# Side-chain changes in a minibinder for a sensor histidine kinase

The target was a sensor histidine kinase from Microbacteriaceae.

Target sequence: TSPAPSADSLGDALRRLGDRFARETGMRVEVAASDATLARDVQVVLLRCAQEGLANVRKHSGAAAARITLLTADAAELRIRDDGRGLGGISIDDDRGFGLAGMRERVALVGGTLTVTDGDSPGTDLTVRIPLVREKESAP

Starting binder: SDEILERILEDFVAEYAARGREVTFTYRLDGEERQAKLYTNDPDDVEDFELLMSLVFGEDWRRN

Predicted complex (target, then binder):
């Protein structure tokens, strides 16, 4: 285990974040994160999204479980899913998500997208996808 | 790059502009000493910030 609140990788940071969240809330939290080499600004954006995403899960206090996944291939894809009551169409606007609007802006700066939708079962699905293959060389 | 990182740190701090007592951190960016001020009574907010800083600057980020 690491000595202070620090992380060698985004995956380690996500696991630490999930462990703390589980202890504080009593929720079951799964973290499945691949450790791939990512640019530092990408890592920081993703960690911030995870912190804010879990804060949103905490506000939806009906959830019994949450899952954080990080997959890396052509894109780094962070997903935060919970089994709470979901959006129910009430968080489509940005009034609840002042942080969501800012989060979208920051994600866009690293070339990514943020999506917040209802999950397949009750719950909320926050997905951040950041392409890892640079295509701006051929950008108009 | 460093501009994006600085922007993320500024946004983090702004989210806590009036939520509690002032907690001040010193760090380096581009060889310049900078300060971040969080306004929170929640130690979890402090821990979130510290985790973010360690990812950005490494384990020794406090040594400015």
């Amino acid at each position: 285990t690491s000595p202070a609140p620090s992380a060698d990788s985004l995956g380690d940071a996500l696991r630490r974040l999930g462990d703390r969240f589980a202890r504080e809330t009593g929720m079951r939290v799964e973290v499945a994160a691949s450790d791939a080499t990512l640019a530092r600004d990408v890592q920081v954006v993703l960690l911030r999204c995870a912190q804010e995403g879990l804060a949103n899960v905490r506000k939806h206090s009906g959830a019994a479980a949450a899952r954080i996944t990080l997959l890396t291939a052509d894109a780094a894809e962070l997903r935060i899913r919970d089994d709470g009551r979901g959006l129910g169409g009430i968080s489509i606007d940005d009034d609840r998500g002042f942080g969501l609007a800012g989060m979208r802006e920051r994600v866009a700066l690293v070339g990514g997208t943020l999506t917040v939708t209802d999950g397949d079962s009750p719950g909320t699905d926050l997905t951040v996808r950041i392409p890892l293959v640079r295509e701006k060389e051929s950008a108009p | 790059s460093d501009e994006i990182l600085e922007r993320i740190l500024e946004d983090f701090v702004a989210e806590y502009a009036a939520r509690g007592r002032e907690v001040t951190f010193t760090y380096r960016l581009d060889g310049e000493e900078r300060q971040a001020k969080l306004y929170t009574n929640d130690p979890d907010d402090v821990e979130d910030f510290e985790l973010l800083m360690s990812l950005v600057f490494g384990e020794d980020w406090r040594r400015n």

All structures and binding effects described here came from computation, not measurement.

## 1. D48G

D48G was likely a setback against the starting binder, which remained the reference, or best design so far. In binder helix 2, D48 had formed a salt bridge with target R20 and rested against Q51. Glycine kept only the backbone hydrogen bond to Q51, suggesting that the acidic side chain mattered.

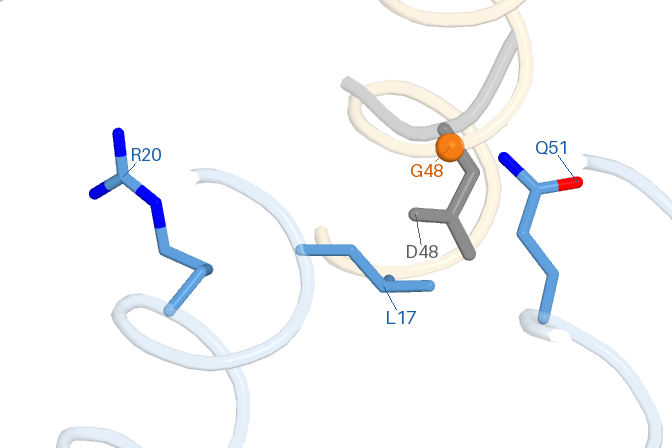
D48G near target L17, R20 and Q51, with the old side chain gray, the new one orange and target residues blue. The close-ups each come from a single predicted structure, whose polar contacts are dashed; the text counts only contacts that most of the models share.

## 2. L5I/L55V

The L5I/L55V variant was a stronger predicted binder and became the reference. In helix 1, I5 still touched target R40 and D41 but lost V44. In helix 2, V55 gave up target S9 and L10, kept Q43 and L47, and gained a backbone hydrogen bond to R40. The beta-branched side chains may have fitted better, though neither was tested alone.

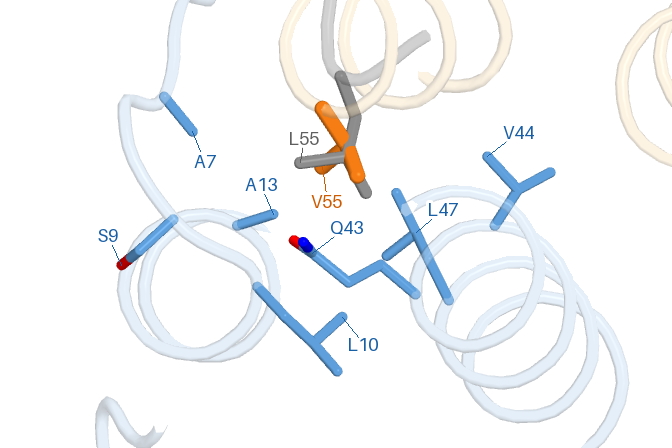
L55V near target S9, L10, Q43 and L47.

## 3. S54G

Compared with the reference, the binder carrying S54G showed essentially no change in predicted affinity and was not kept. Serine had touched target S6 and hydrogen-bonded to the backbone of A7, whereas glycine only grazed D8. New salt bridges from binder D2 and D44 to target R40 and R20 may have compensated.

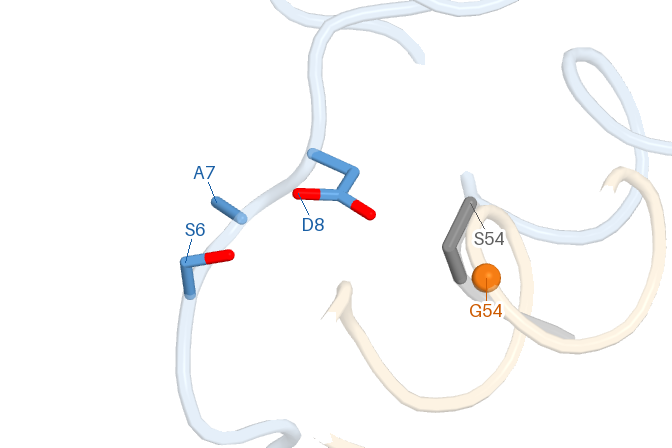
S54G near target S6, A7 and D8.

## 4. I4F/D44H/E50Y

Predicted affinity for I4F/D44H/E50Y went down, so the reference stood. F4 added target V45 to its contacts. H44 hydrogen-bonded to target E24 and R58 but lost R20, and Y50 left target P5. Binder S1 and I5 also lost their hold on target D41, perhaps displaced by the bulky phenylalanine, although any of the changes could have been responsible.

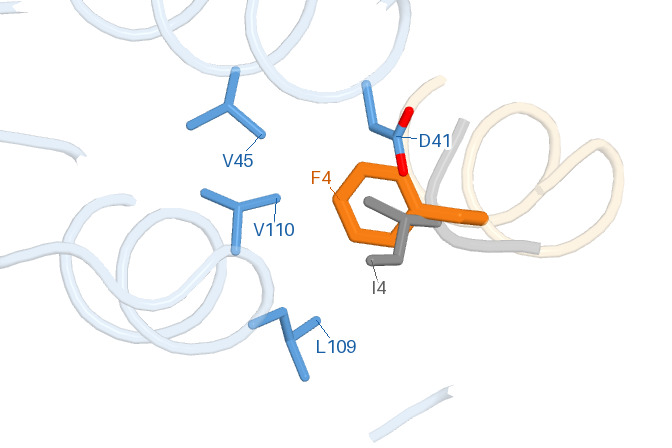
I4F near target D41, V45, L109 and V110.

## 5. E15N/L51W

With E15N/L51W introduced, binding was predicted to weaken sharply, and the variant was discarded. Binder E15 had paired with target R48, while L51 had lain against target A13, R16 and L17. The variant could not be placed reliably on the target, so a lost salt bridge and an oversized tryptophan were only possible explanations.

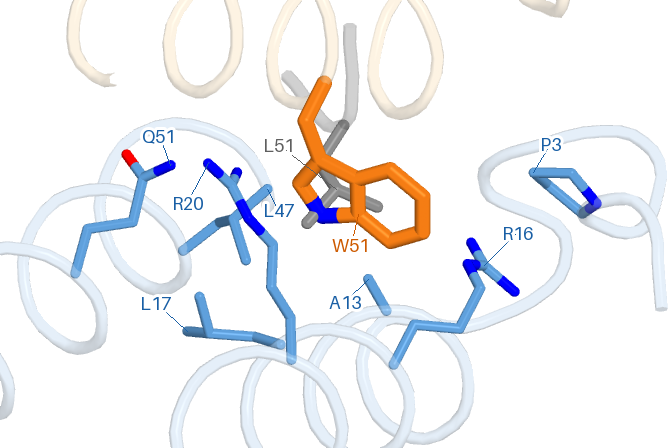
L51W near target A13, R16, L17 and L47.

## 6. D44S

D44S was likely an improvement and became the reference. Binder D44 had contacted target R20 and formed a salt bridge with R58, but its negative charge sat close to target E24. Serine gave up those contacts and hydrogen-bonded to E24. Relief of repulsion by a small, neutral side chain plausibly explained the gain.

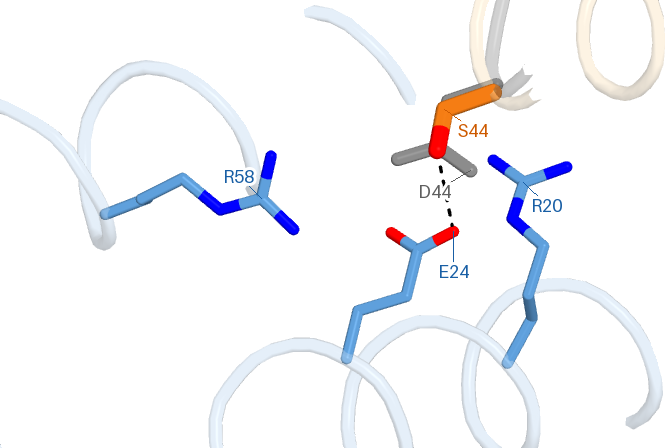
D44S near target R20, E24 and R58.

## 7. I4V/F12Y

The I4V/F12Y variant was a weaker predicted binder than the reference and was set aside. V4 kept target D41 and L109 but no longer reached V110, while Y12 lay against target R48 as phenylalanine had. Binder R7 lost its salt bridge to target E105, and binder E59 gained one to R16, leaving no clear cause.

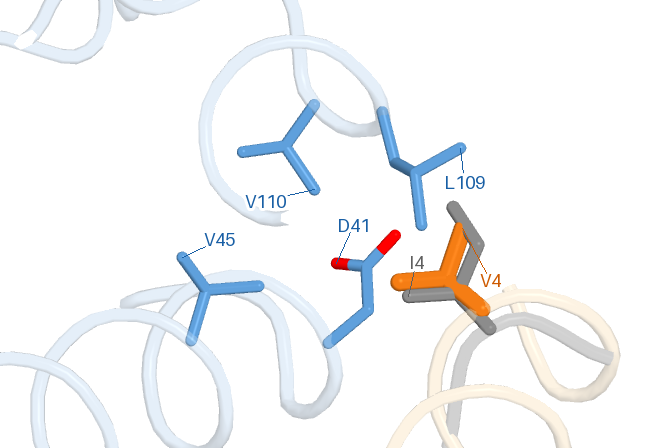
I4V near target D41, V45, L109 and V110.

## 8. D11V/L52F

Relative to the reference, D11V/L52F showed a loss of predicted affinity and was not kept. Binder position 11 only brushed target R106 with either side chain. L52 had nestled against target L47, R48 and Q51, whereas F52 touched V44 and R48. Binder I8 also lost R48, so the ring may have disturbed the packing between the helices.

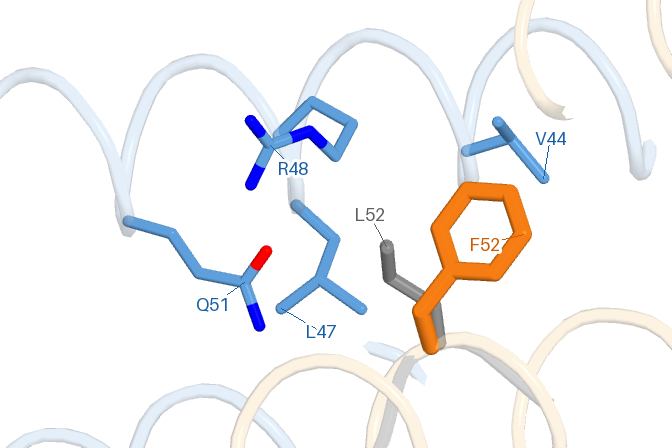
L52F near target V44, L47, R48 and Q51.

## 9. I4T/I8V

Predicted affinity for I4T/I8V fell, leaving the reference in place. T4 lost target V110, V8 lost target V45, and binder S44 lost its hydrogen bond to E24. Trimming two neighboring hydrophobic side chains at once may have cost more than new salt bridges to target R106 and R16 returned.

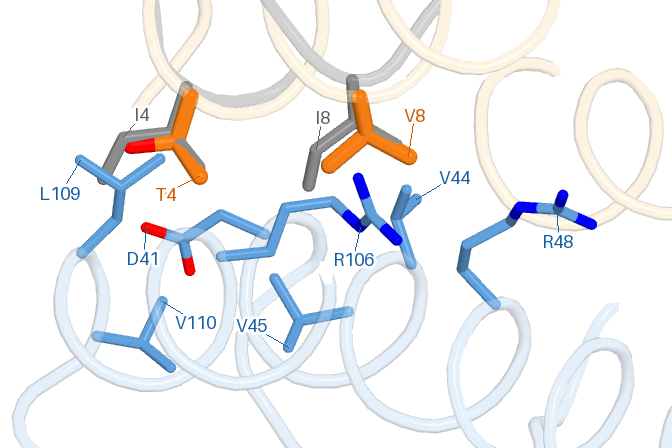
I4T and I8V near target D41, V44, V45, R106, L109 and V110.

## 10. I8S/S54Y

With I8S/S54Y, binding was expected to weaken, and the reference stood. Binder I8 had touched target V44, V45, R48 and R106, but serine reached only V44. Y54 traded the hydrogen bond to target A7 for contact with R16. A small polar residue probably suited the greasy site at position 8 poorly, though tyrosine could have contributed.

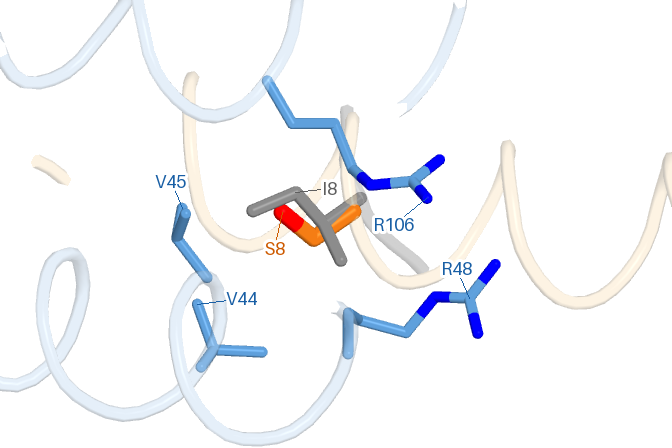
I8S near target V44, V45, R48 and R106.

## 11. I8V/L51E/E59D

I8V/L51E/E59D was likely an improvement and became the reference. V8 kept target V44, R48 and R106. E51 exchanged leucine's contacts with target A13, L17 and L47 for a salt bridge to R16, while position 59 had no lasting target contact before or after. Binder D11 also paired with target R106, and S44 hydrogen-bonded to R20. Better charge matching may have helped, but no change could be credited alone.

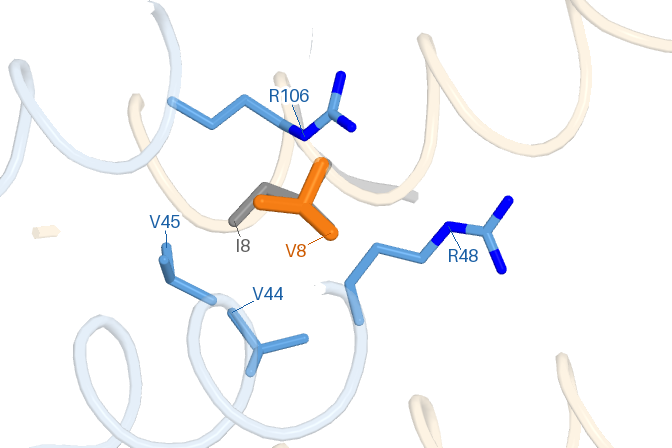
I8V near target V44, V45, R48 and R106.

## 12. E51P

The E51P variant was a weaker predicted binder and was dropped. Proline lost the salt bridge to target R16 and only skimmed L47. Binder S44 also lost its hydrogen bonds to target R20 and E24, suggesting that proline, which lacks a backbone NH, unsettled helix 2.

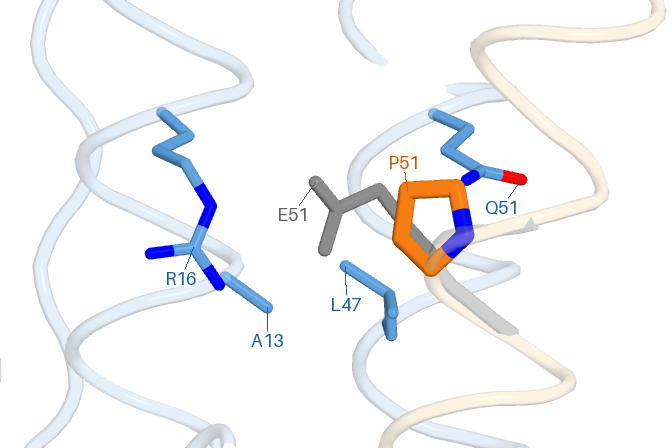
E51P near target A13, R16, L47 and Q51.

## 13. S1N/V8F

Compared with the reference, S1N/V8F showed lower predicted affinity and was not kept. N1 lost the backbone hydrogen bond to target D41. F8 added target V45, but binder D11 lost its salt bridge and packing with R106. The ring may have been too large, although the N-terminal change could also have mattered.

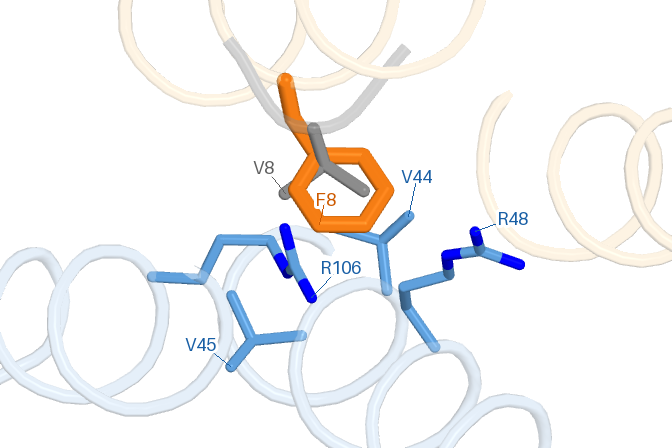
V8F near target V44, V45, R48 and R106.

## 14. I4V/F12Y

Predicted affinity for I4V/F12Y stayed about the same on the current reference, which was retained. This time V4 kept target D41 and V110 and lost L109, while Y12 again lay against R48. The contacts did not explain why this pair was tolerated here but not in variant 7.

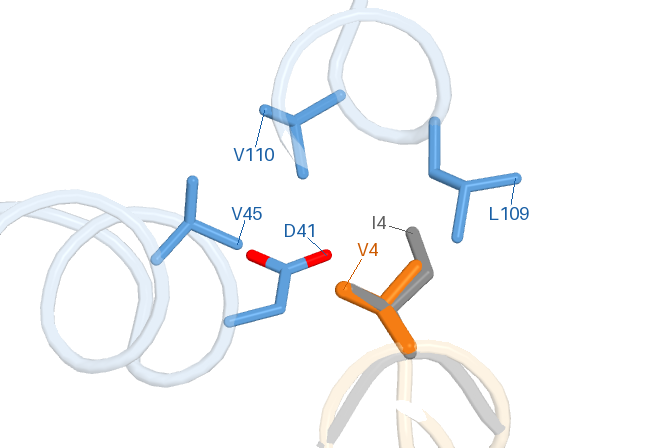
I4V near target D41, V45, L109 and V110.

## 15. V55Y

With V55Y introduced, binding was predicted to weaken, so valine stayed. It had touched target V44 and L47. Tyrosine lost V44 but reached L10, A13 and Q43, hydrogen-bonding to the L10 backbone. Binder S44, E51 and L52 each lost a target contact, suggesting that the larger side chain shifted helix 2.

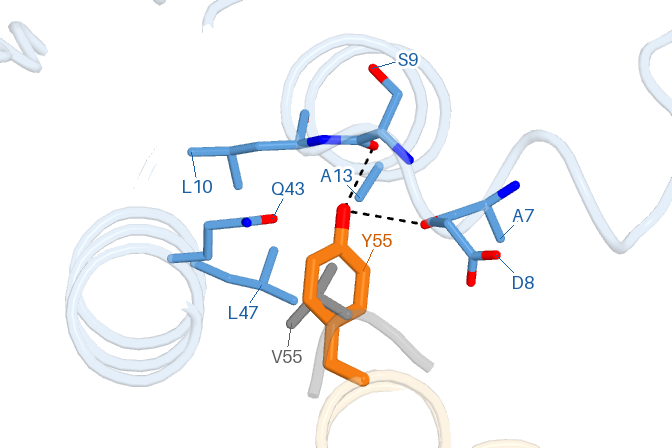
V55Y near target L10, A13, Q43 and L47.

## 16. I4A

I4A was likely a wash and was not carried forward. Alanine kept target L109 but lost D41 and V110. Binder E3, R7 and V8 gained contacts with target L109, R106 and V45, respectively, so neighbors apparently made up for the smaller side chain.

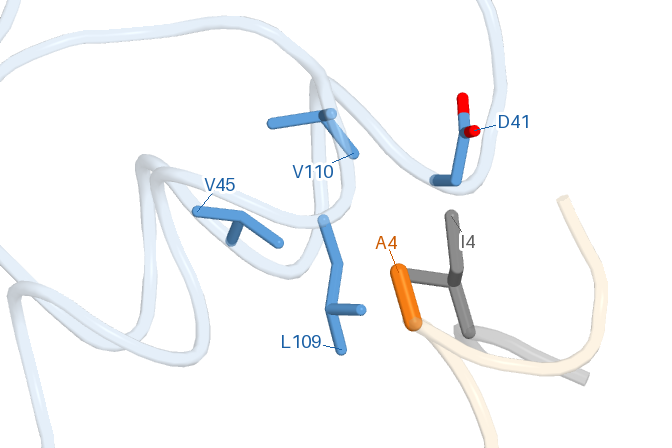
I4A near target D41, V45, L109 and V110.

## 17. I5N/E47M/V55I

The I5N/E47M/V55I variant was a weaker predicted binder, and the reference stood. N5 lost target R40, M47 touched target R20 without glutamate's salt bridge, and I55 added target Q43. The lost charge pair was a plausible cause, but the changes were not separated.

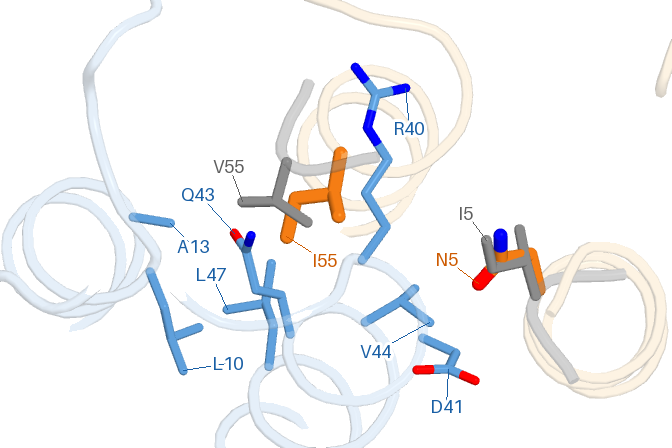
V55I and I5N near target R40, D41, Q43, V44 and L47.

## What the predictions favor

The best design came from variant 11 and carried L5I/I8V/D44S/L51E/L55V/E59D. It was predicted to bind far better than the starting binder, with a confidently modelled interface.

Final binder: SDEIIERVLEDFVAEYAARGREVTFTYRLDGEERQAKLYTNDPSDVEDFEELMSVVFGDDWRRN

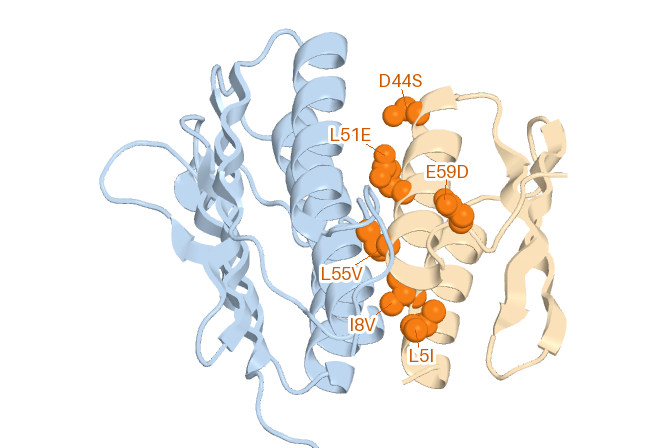
The final complex, with the target pale blue, the binder pale orange and the changed side chains as orange spheres.

The predictions favored modest aliphatic side chains around target V44 and L47, supplied by binder V8, L52, V55 and V56, with I5 beside target R40 and D41. Binder position 4, facing target L109 and V110, was more forgiving and accepted alanine.

Around this core, the target's arginines were matched by binder acids: D11 with R106, E15 with R48, E47 and D48 with R20, and E51 with R16. Single changes supported only D48 and E51 directly, and the latter only against proline. Beside target E24, the predictions preferred a small, neutral hydrogen-bonding residue at binder position 44.

The predictions argued against glycine at binder position 48, proline at 51 and tyrosine at 55. Aromatic rings at 8, 51 and 52, and serine at 8, also looked worth avoiding, though each was tried only alongside another change.